Student: The target is adenylate kinase from Ditrysia, with the sequence MGCFYSRGLEEDLVYDMSPIRHLPVIFVNGVPGAGNQTVAQTISSITGYTMIRPGELVRAEAAKDTARGRLIADKLHAQEDIPEQLTVDLIKEAMLTQQEAKGFILVGFPKNPRMSNMFNRQVKWPEKIVALEVDNEVAATRLQNKLSELGRPESEINAARQIVREAAHKVKNVHKRFGGHVVTLDSSGNPKALATTLKEILSDTIEKSQKRPESPEPRPPTAVSAPAVAPLAMSSLPPEAPPAPTELADGEK
The starting minibinder is MKIKFDPNNPREFIIAALKFSKNEEDFKEFIKKFSKKSKKGDELLSIIIKFFLQDDDFLELLYFEKK

Structure prediction before any mutation:
């Protein structure tokens, strides 16, 4: 009972995400130095959605005297990846504590295809993925400037290009899986220039969240309103019947 | 915040660095205090900073959006 987490089950047995599944979700996804936080903040200002910073969640958990915290610290010291499910669980917990949110923005997420698959299966598909593009050299220069400001050795500063290149590979693999949900954004401009572009990109998502008061009656079906509008399993998952279990938990919290 | 820890213990060092990372000025001070002081300390800082650079909110911390 205590921790199905260790059994490798779908983790839905540990978290009931039904209270937040109706809330829109946006991913902001780019390499280090692409401006993920700045763009996410701009989106938050436009939409009123709540930002979730998975890196911050992982760091906060790692500082705790808990089994998860010790695992993260050990993985960090060994220079090993932390389990993707652990990061997704922290995101789920953060979402569940903020059920009053208008929607969520996941900053710098997902980092790889497996992490996105876990989130999509266990929570929901995002309404949009804002894929940040910046010249890799520009991103690397930004990282190098920050490392120099921190007084880091030249060998570490010189490694910034490799960090950006490795991240770009993982991010590109994520974008391939989402197809039409991905909107590419050049993030080299200032935040004010980005705001107009972001308003246009997100207009449909904003419209849907503002019409939420008609939840008792289904909205007229459109290709965009279907959660699986992307070429993934939408047509292969046409069971009109939302599994009754999710409705059974509704309001019983 | 004054955190007591053994800087020769890698686990304690990493945990201390993580706790200081919530405030940009504290984190900068922590990193500068231990940068270029020993090869072991620099290696641990490199691990920590590389981990943070993979999450863009480290860049937000360094930018410190003036929150």
């Amino acid at each position: 009972m205590g921790c199905f987490y260790s059994r490798g089950l779908e983790e839905d047995l540990v978290y009931d995400m039904s209270p937040i599944r109706h809330l829109p979700v946006i991913f902001v996804n780019g390499v280090p130095g692409a401006g993920n936080q700045t763009v996410a903040q701009t989106i938050s200002s436009i939409t009123g959605y709540t930002m979730i910073r998975p890196g911050e969640l992982v760091r906060a958990e790692a500082a705790k005297d808990t089994a998860r915290g010790r695992l993260i610290a050990d993985k960090l010291h060994a220079q090993e990846d932390i389990p993707e499910q652990l990061t997704v669980d922290l995101i789920k917990e953060a979402m569940l504590t903020q059920q009053e949110a208008k929607g969520f923005i996941l900053v710098g997420f997902p980092k790889n295809p497996r992490m996105s698959n876990m989130f999509n299966r266990q929570v929901k598909w995002p309404e949009k993925i804002v894929a940040l593009e910046v010249d890799n050299e520009v991103a690397a220069t930004r990282l190098q400037n920050k490392l120099s400001e921190l007084g880091r050795p030249e060998s570490e500063i010189n490694a910034a290009r490799q960090i950006v290149r490795e991240a770009a590979h993982k991010v590109k693999n994520v974008h391939k899986r989402f197809g039409g949900h991905v909107v590419t954004l050049d993030s080299s401009g200032n935040p004010k220039a980005l705001a107009t572009t972001l308003k246009e990109i997100l207009s449909d998502t904003i419209e849907k969240s503002q019409k939420r008061p008609e939840s008792p009656e289904p909205r007229p079906p459109t290709a965009v309103s279907a959660p699986a509008v992307a070429p993934l399993a939408m047509s292969s998952l046409p069971p009109e019947a939302p599994p009754a279990p999710t409705e059974l938990a509704d309001g019983e919290k | 915040m004054k955190i007591k820890f053994d800087p020769n213990n890698p686990r304690e060092f990493i945990i201390a660095a993580l706790k200081f990372s919530k405030n940009e000025e504290d984190f900068k001070e922590f990193i500068k205090k231990f940068s270029k002081k020993s090869k072991k300390g620099d290696e641990l800082l490199s691990i920590i900073i590389k981990f943070f650079l993979q999450d863009d909110d480290f860049l937000e911390l360094l930018y410190f959006e003036k929150k």
Every structure and change in binding discussed here is a computational prediction, not an observation.

What does S21Q+S35L do to the binder?

Tutor: The modelled interface deteriorates. In a binder loop, Q21 gains a hydrogen bond to target R59, which serine only grazed. But in helix 2, leucine cannot replace S35's hydrogen bond to target R152, and binder I31 loses target L150. Those losses may outweigh the gain, so the starting design remains the incumbent.

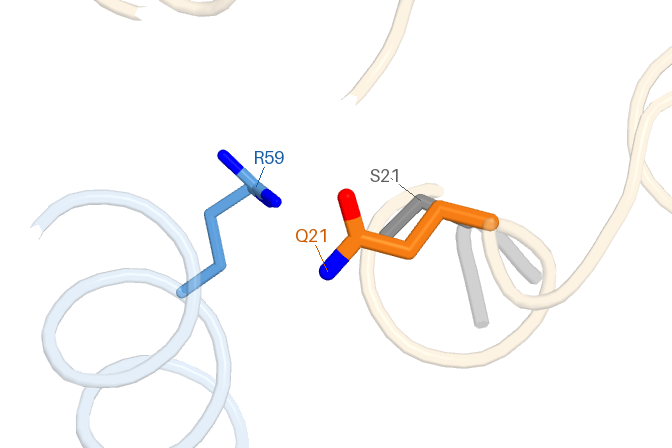
S21Q beside target R59, with the old side chain gray, the new one orange and target residues blue. In every panel, a dashed line is a polar contact in that particular model; a bond that most other predictions lack is treated as absent in the text.

Student: What about D55M+D56Q?

Tutor: The modelled interface improves, and this variant becomes the incumbent. At the end of helix 3, M55 still rests on target G55 but gives up aspartate's salt bridge to target K111. In the following loop, D56 contacted target N36. As the binder shifts, Q56 hydrogen-bonds to the backbone of target G30, packs against P32, G108 and K111, and holds N36 through its own backbone. A longer, neutral side chain may suit this site, though the mutations share the credit.

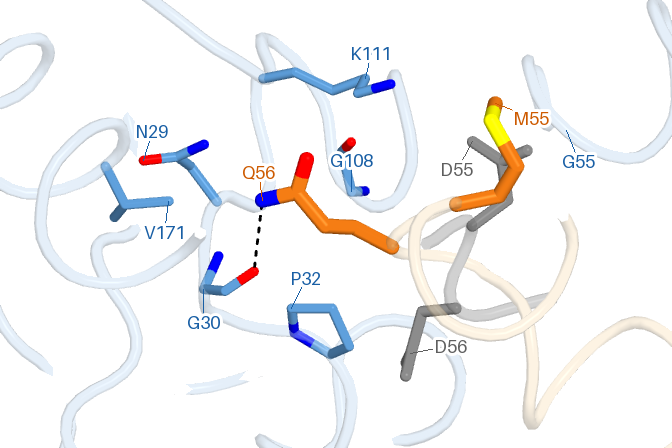
D55M+D56Q with target G30, P32, G55, G108 and K111.

Student: And I14V+E24S?

Tutor: The modelled interface deteriorates sharply, leaving no reliable binding pose. I14, in helix 1, lay against target A73, L76 and H77, while E24, in helix 2, formed a salt bridge with target K146. Valine has less reach and serine has no charge, so either could be responsible.

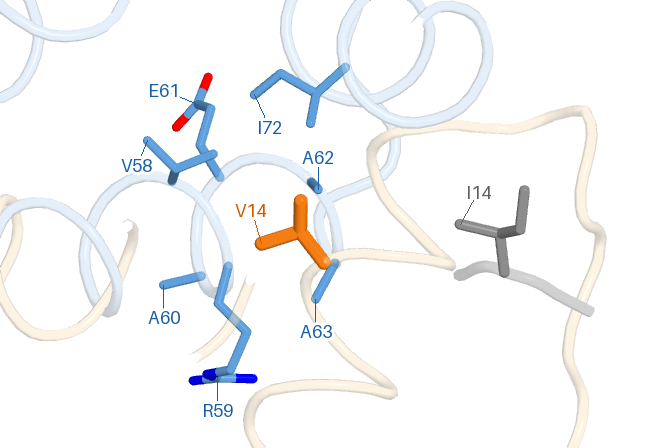
I14V overlaid on the incumbent's pose, near target V58, A62 and I72.

Student: How does I14V+L18K fare?

Tutor: It brings a severe deterioration of the modelled interface, with no dependable pose. L18, also in helix 1, packed against target R59 and A62, and lysine could be repelled by that arginine. Two such results cast suspicion on I14V, but neither isolates it.

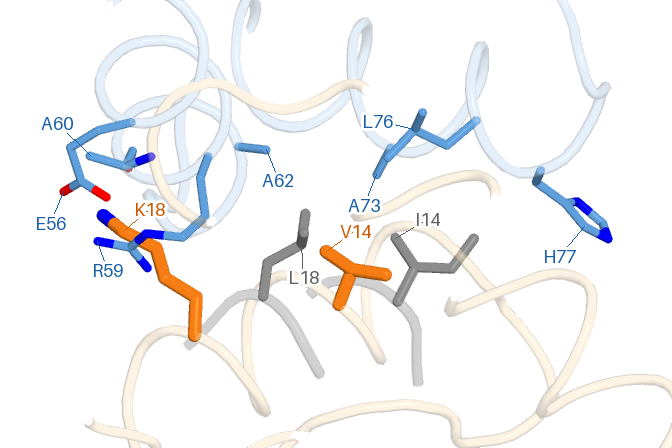
I14V+L18K overlaid on the incumbent's pose, with target R59, A62, L76 and H77.

Student: What happens with E24A+E60K?

Tutor: The modelled interface deteriorates so far that the binder's placement is uncertain. Both mutations remove salt bridge partners: E24 paired with target K146, and loop residue E60 with target R53. Lysine would also put a positive charge beside that arginine.

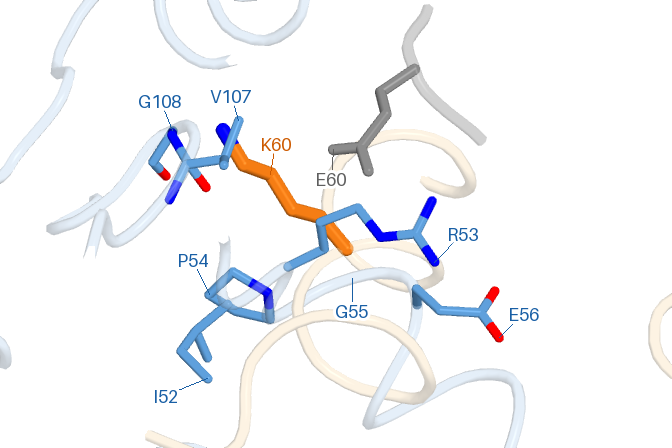
E60K overlaid on the incumbent's pose, near target R53 and E56.

Student: Next is L18H+F58Y.

Tutor: Here the modelled interface deteriorates. H18 hydrogen-bonds to target R59 and touches A60 and A63 instead of A62. In the loop, Y58 loses the contact phenylalanine had with target K146. Binder R11 also loses its salt bridge to target D74, so the new polar contacts may not repay the disruption.

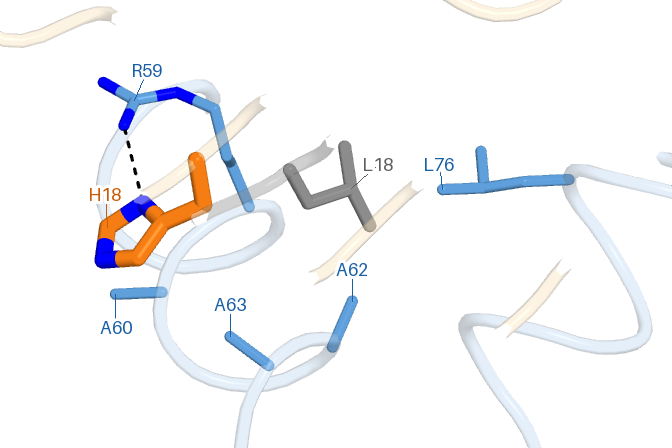
L18H with target R59, A60, A62 and A63.

Student: What do the predictions say about I31D+L45D?

Tutor: The modelled interface deteriorates drastically, and no pose is convincing. I31, in helix 2, packed against target L150 and R152, while L45, in helix 3, brushed R152. Aspartate might seem a good partner for arginine, but these charges probably cost hydrophobic packing, perhaps within the binder too.

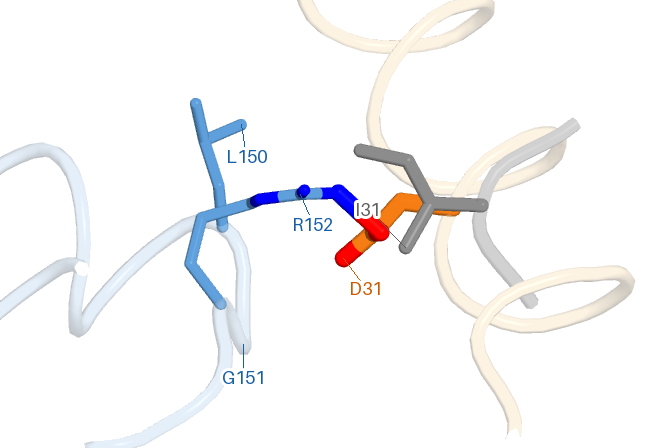
I31D near target L150, G151 and R152.

Student: And L18Y+L59E?

Tutor: The modelled interface deteriorates. Y18 packs against target R59 and A60, losing leucine's contact with A62 and its backbone hydrogen bond to R59. Binder loop residue L59 only skimmed target K146, whereas E59, in a shifted pose, hydrogen-bonds to target G33 and N36. Meanwhile binder Q56 loses its backbone bond to N36, so the new bonds may come at the expense of an old one.

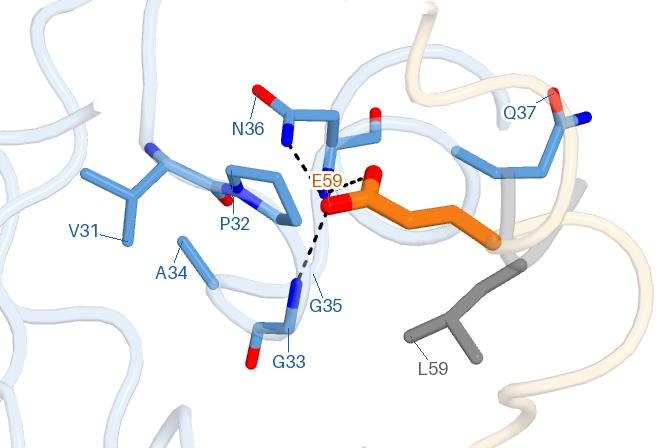
L59E with target P32, G33 and N36.

Student: Does Y63G+F64S change anything?

Tutor: The modelled interface is essentially unchanged, and the incumbent stays. In the binder's tail, Y63 only grazed target Q37, and F64 had no lasting partner. Neither replacement makes steady contact, which suggests these rings contribute little in this pose.

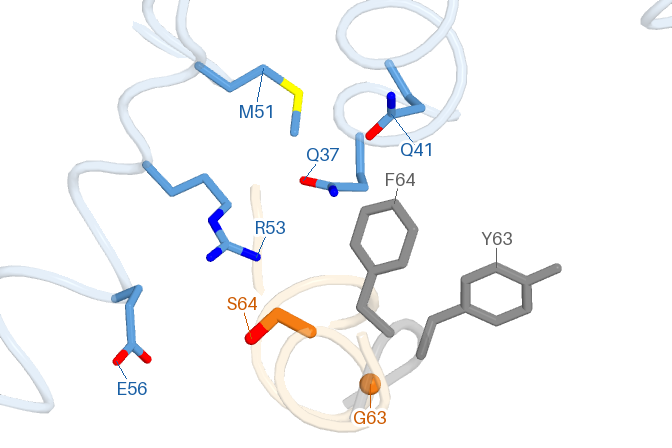
Y63G+F64S near target Q37, Q41 and R53.

Student: What about S21A+E60R?

Tutor: A large deterioration of the modelled interface leaves no trustworthy pose. S21 scarcely reached target R59, but E60 had its salt bridge to target R53. As with E60K, charge reversal is the likelier cause, although both came with a second mutation.

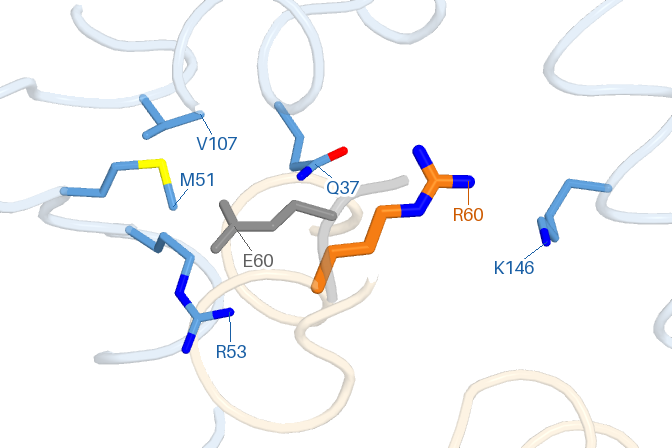
E60R overlaid on the incumbent's pose, near target Q37 and R53.

Student: How about S46A+Q56K?

Tutor: The modelled interface deteriorates severely, and the pose becomes unreliable. In helix 3, alanine cannot make S46's hydrogen bond to target E156. Lysine would replace Q56's amide, which bonded to target G30, with a positive charge near target K111. That may be the greater problem.

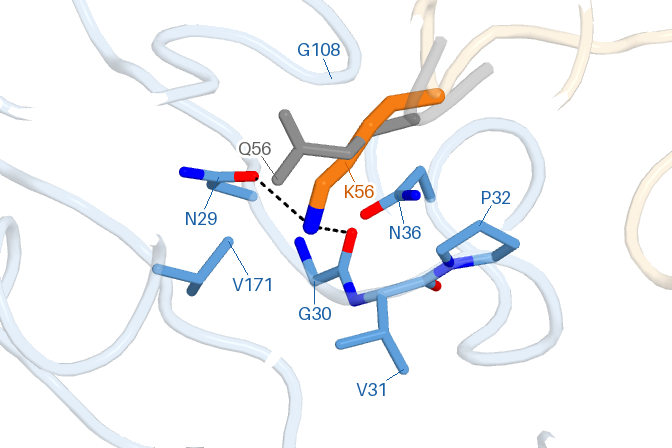
Q56K with target G30, P32, N36 and G108.

Student: And I47V+L61M?

Tutor: The modelled interface holds about level, so the incumbent remains. V47, in helix 3, packs against target Q79 as isoleucine did. In the tail, M61 reaches target Q37, where leucine had no steady partner, while binder L62 loses target K146. These conservative changes seem to balance out.

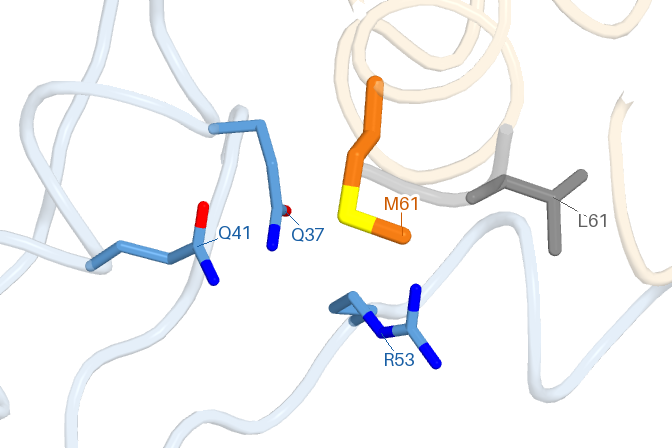
L61M near target Q37, Q41 and R53, with the incumbent overlaid on the variant's pose.

Student: What does I14M+L18V do?

Tutor: It makes the modelled interface deteriorate. M14 keeps target L76 and H77 but loses A73. V18 stays against target R59, without the backbone hydrogen bond, and trades A62 for A63. All four residues are hydrophobic, so shape probably matters along helix 1.

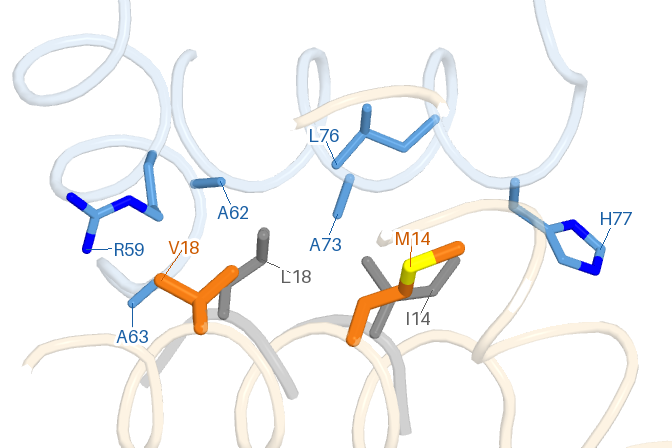
I14M+L18V with target R59, A62, A63, A73, L76 and H77.

Student: Next is S46G+L62D.

Tutor: The modelled interface improves, making this the new incumbent. G46 gives up serine's hydrogen bond to target E156, and in the tail D62 loses leucine's packing on target K146. Those losses do not explain the gain, but the binder also shifts. Its I49 meets target L150, and the backbones of its S21 and Q54 hydrogen-bond to target R59 and K111, respectively. Either mutation could drive that rearrangement. The bond to E156 looks dispensable, which strengthens the earlier suspicion of Q56K.

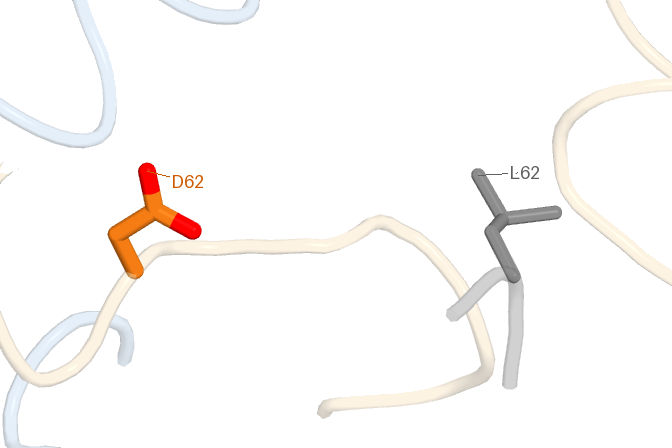
L62D, with the previous incumbent overlaid on the variant's pose and no target residue close enough to draw.

Student: And K19Q+K22E?

Tutor: The modelled interface deteriorates. In helix 1, Q19 only brushes target A63, where lysine packed against it. Loop residue E22, like K22, hardly reaches target R59, so no salt bridge forms. Binder I15 also loses target A73, and binder Q54 its bond to target K111, suggesting a looser fit beyond the mutated sites.

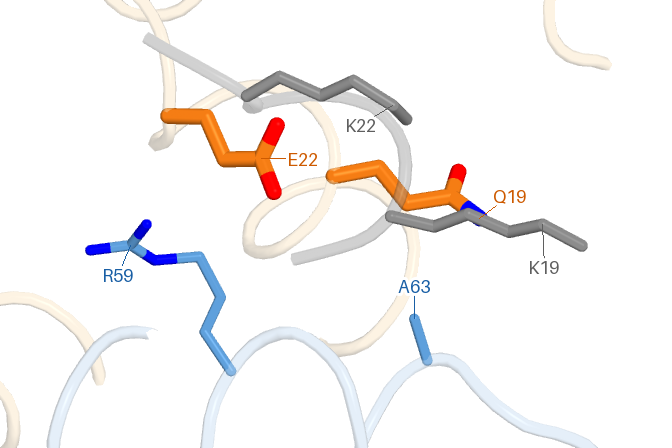
K19Q+K22E near target R59 and A63.

Student: What about I15V+L53I?

Tutor: There is no appreciable change in the modelled interface, and the incumbent stands. V15, in helix 1, retains only a light touch on target A73. In helix 3, I53 keeps leucine's contact with target L147 and adds P32 and L143. The gain may offset the loss.

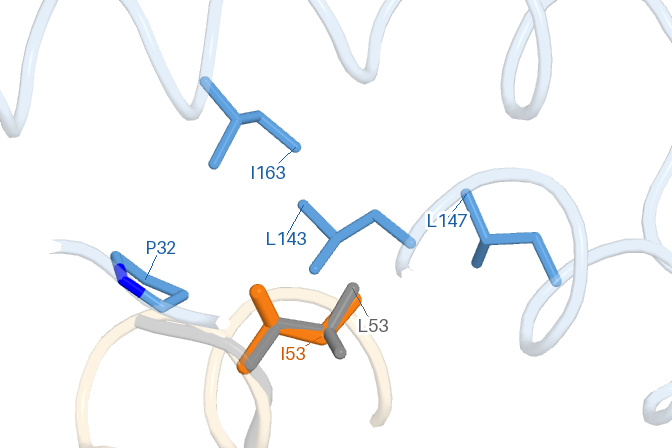
L53I with target P32, L143, L147 and I163.

Student: How does L44R+I47K fare?

Tutor: The modelled interface deteriorates steeply, without a credible pose. In helix 3, L44 grazed target H77, and I47 packed against target L76 and Q79. Valine was tolerated at binder position 47, so the trouble may be charge in a hydrophobic patch, though L44R could also disturb the binder's fold.

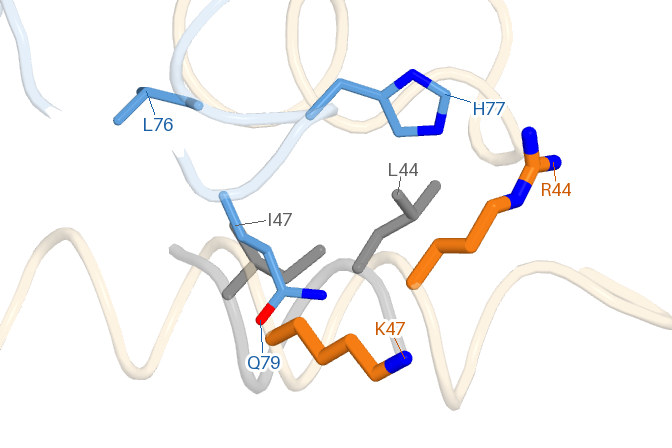
L44R+I47K overlaid on the incumbent's pose, with target L76, H77 and Q79.

Student: And E24K+F58E?

Tutor: The modelled interface deteriorates. K24 loses the salt bridge to target K146 and only skims E149. With the pose shifted, E58 leaves target R59, where phenylalanine packed, to touch target G35 and hydrogen-bond to the backbone of N36. A pose survives without E24, so losing its salt bridge may not alone explain the earlier collapses.

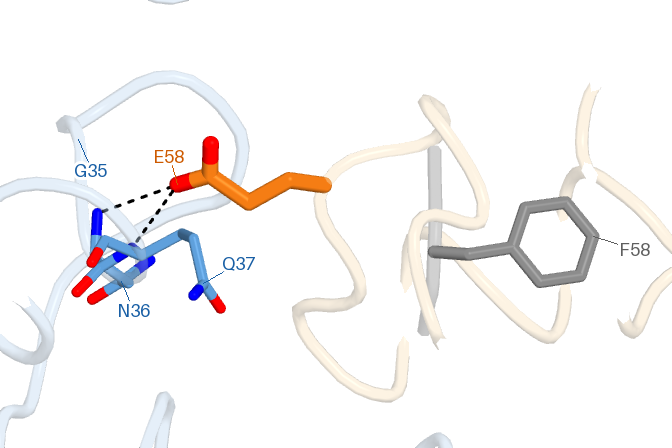
F58E near target G35, N36 and Q37, with the incumbent overlaid on the variant's pose.

Student: Which design is best overall?

Tutor: The incumbent carrying S46G+D55M+D56Q+L62D. Its modelled interface improves greatly on the start, and its pose is predicted with confidence. Its sequence is MKIKFDPNNPREFIIAALKFSKNEEDFKEFIKKFSKKSKKGDELLGIIIKFFLQMQDFLELDYFEKK

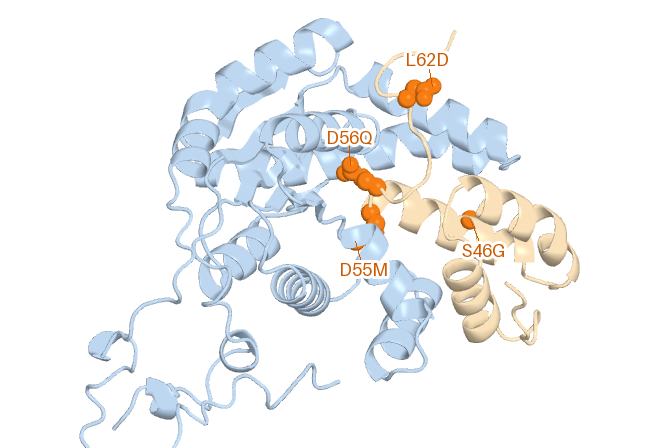
The final complex, with the target pale blue, the binder pale orange and side chains that differ from the start as orange spheres.

Student: What does this target want from a binder?

Tutor: The predictions favor well-fitted hydrophobic side chains along helices 1 and 3, although paired mutations leave individual contributions uncertain. Binder I14, I47 and F51 cover target L76, and binder L18 and F52 lie against target R59. Binder I49 and L53 meet target L150 and L147, respectively. Isoleucine at 14 and leucine at 18 fare best, while 47 tolerates valine and 53 isoleucine.

Where helix 3 ends, the predictions favor neutral residues, with M55 against target G55, V58 and K111, and Q56 hydrogen-bonding to target G30 and N36. Small G46 and acidic D62 are favored as a pair, possibly for the pose they allow. Salt bridges join binder R11, E24, K28, D42 and D57 to target D74, K146, E149, R152 and R59, respectively.

The predictions argue against positive charge at binder positions 18, 56 and 60, and against charging the hydrophobic positions 31, 44, 45 and 47. They also discourage giving up well-fitted packing for an extra hydrogen bond.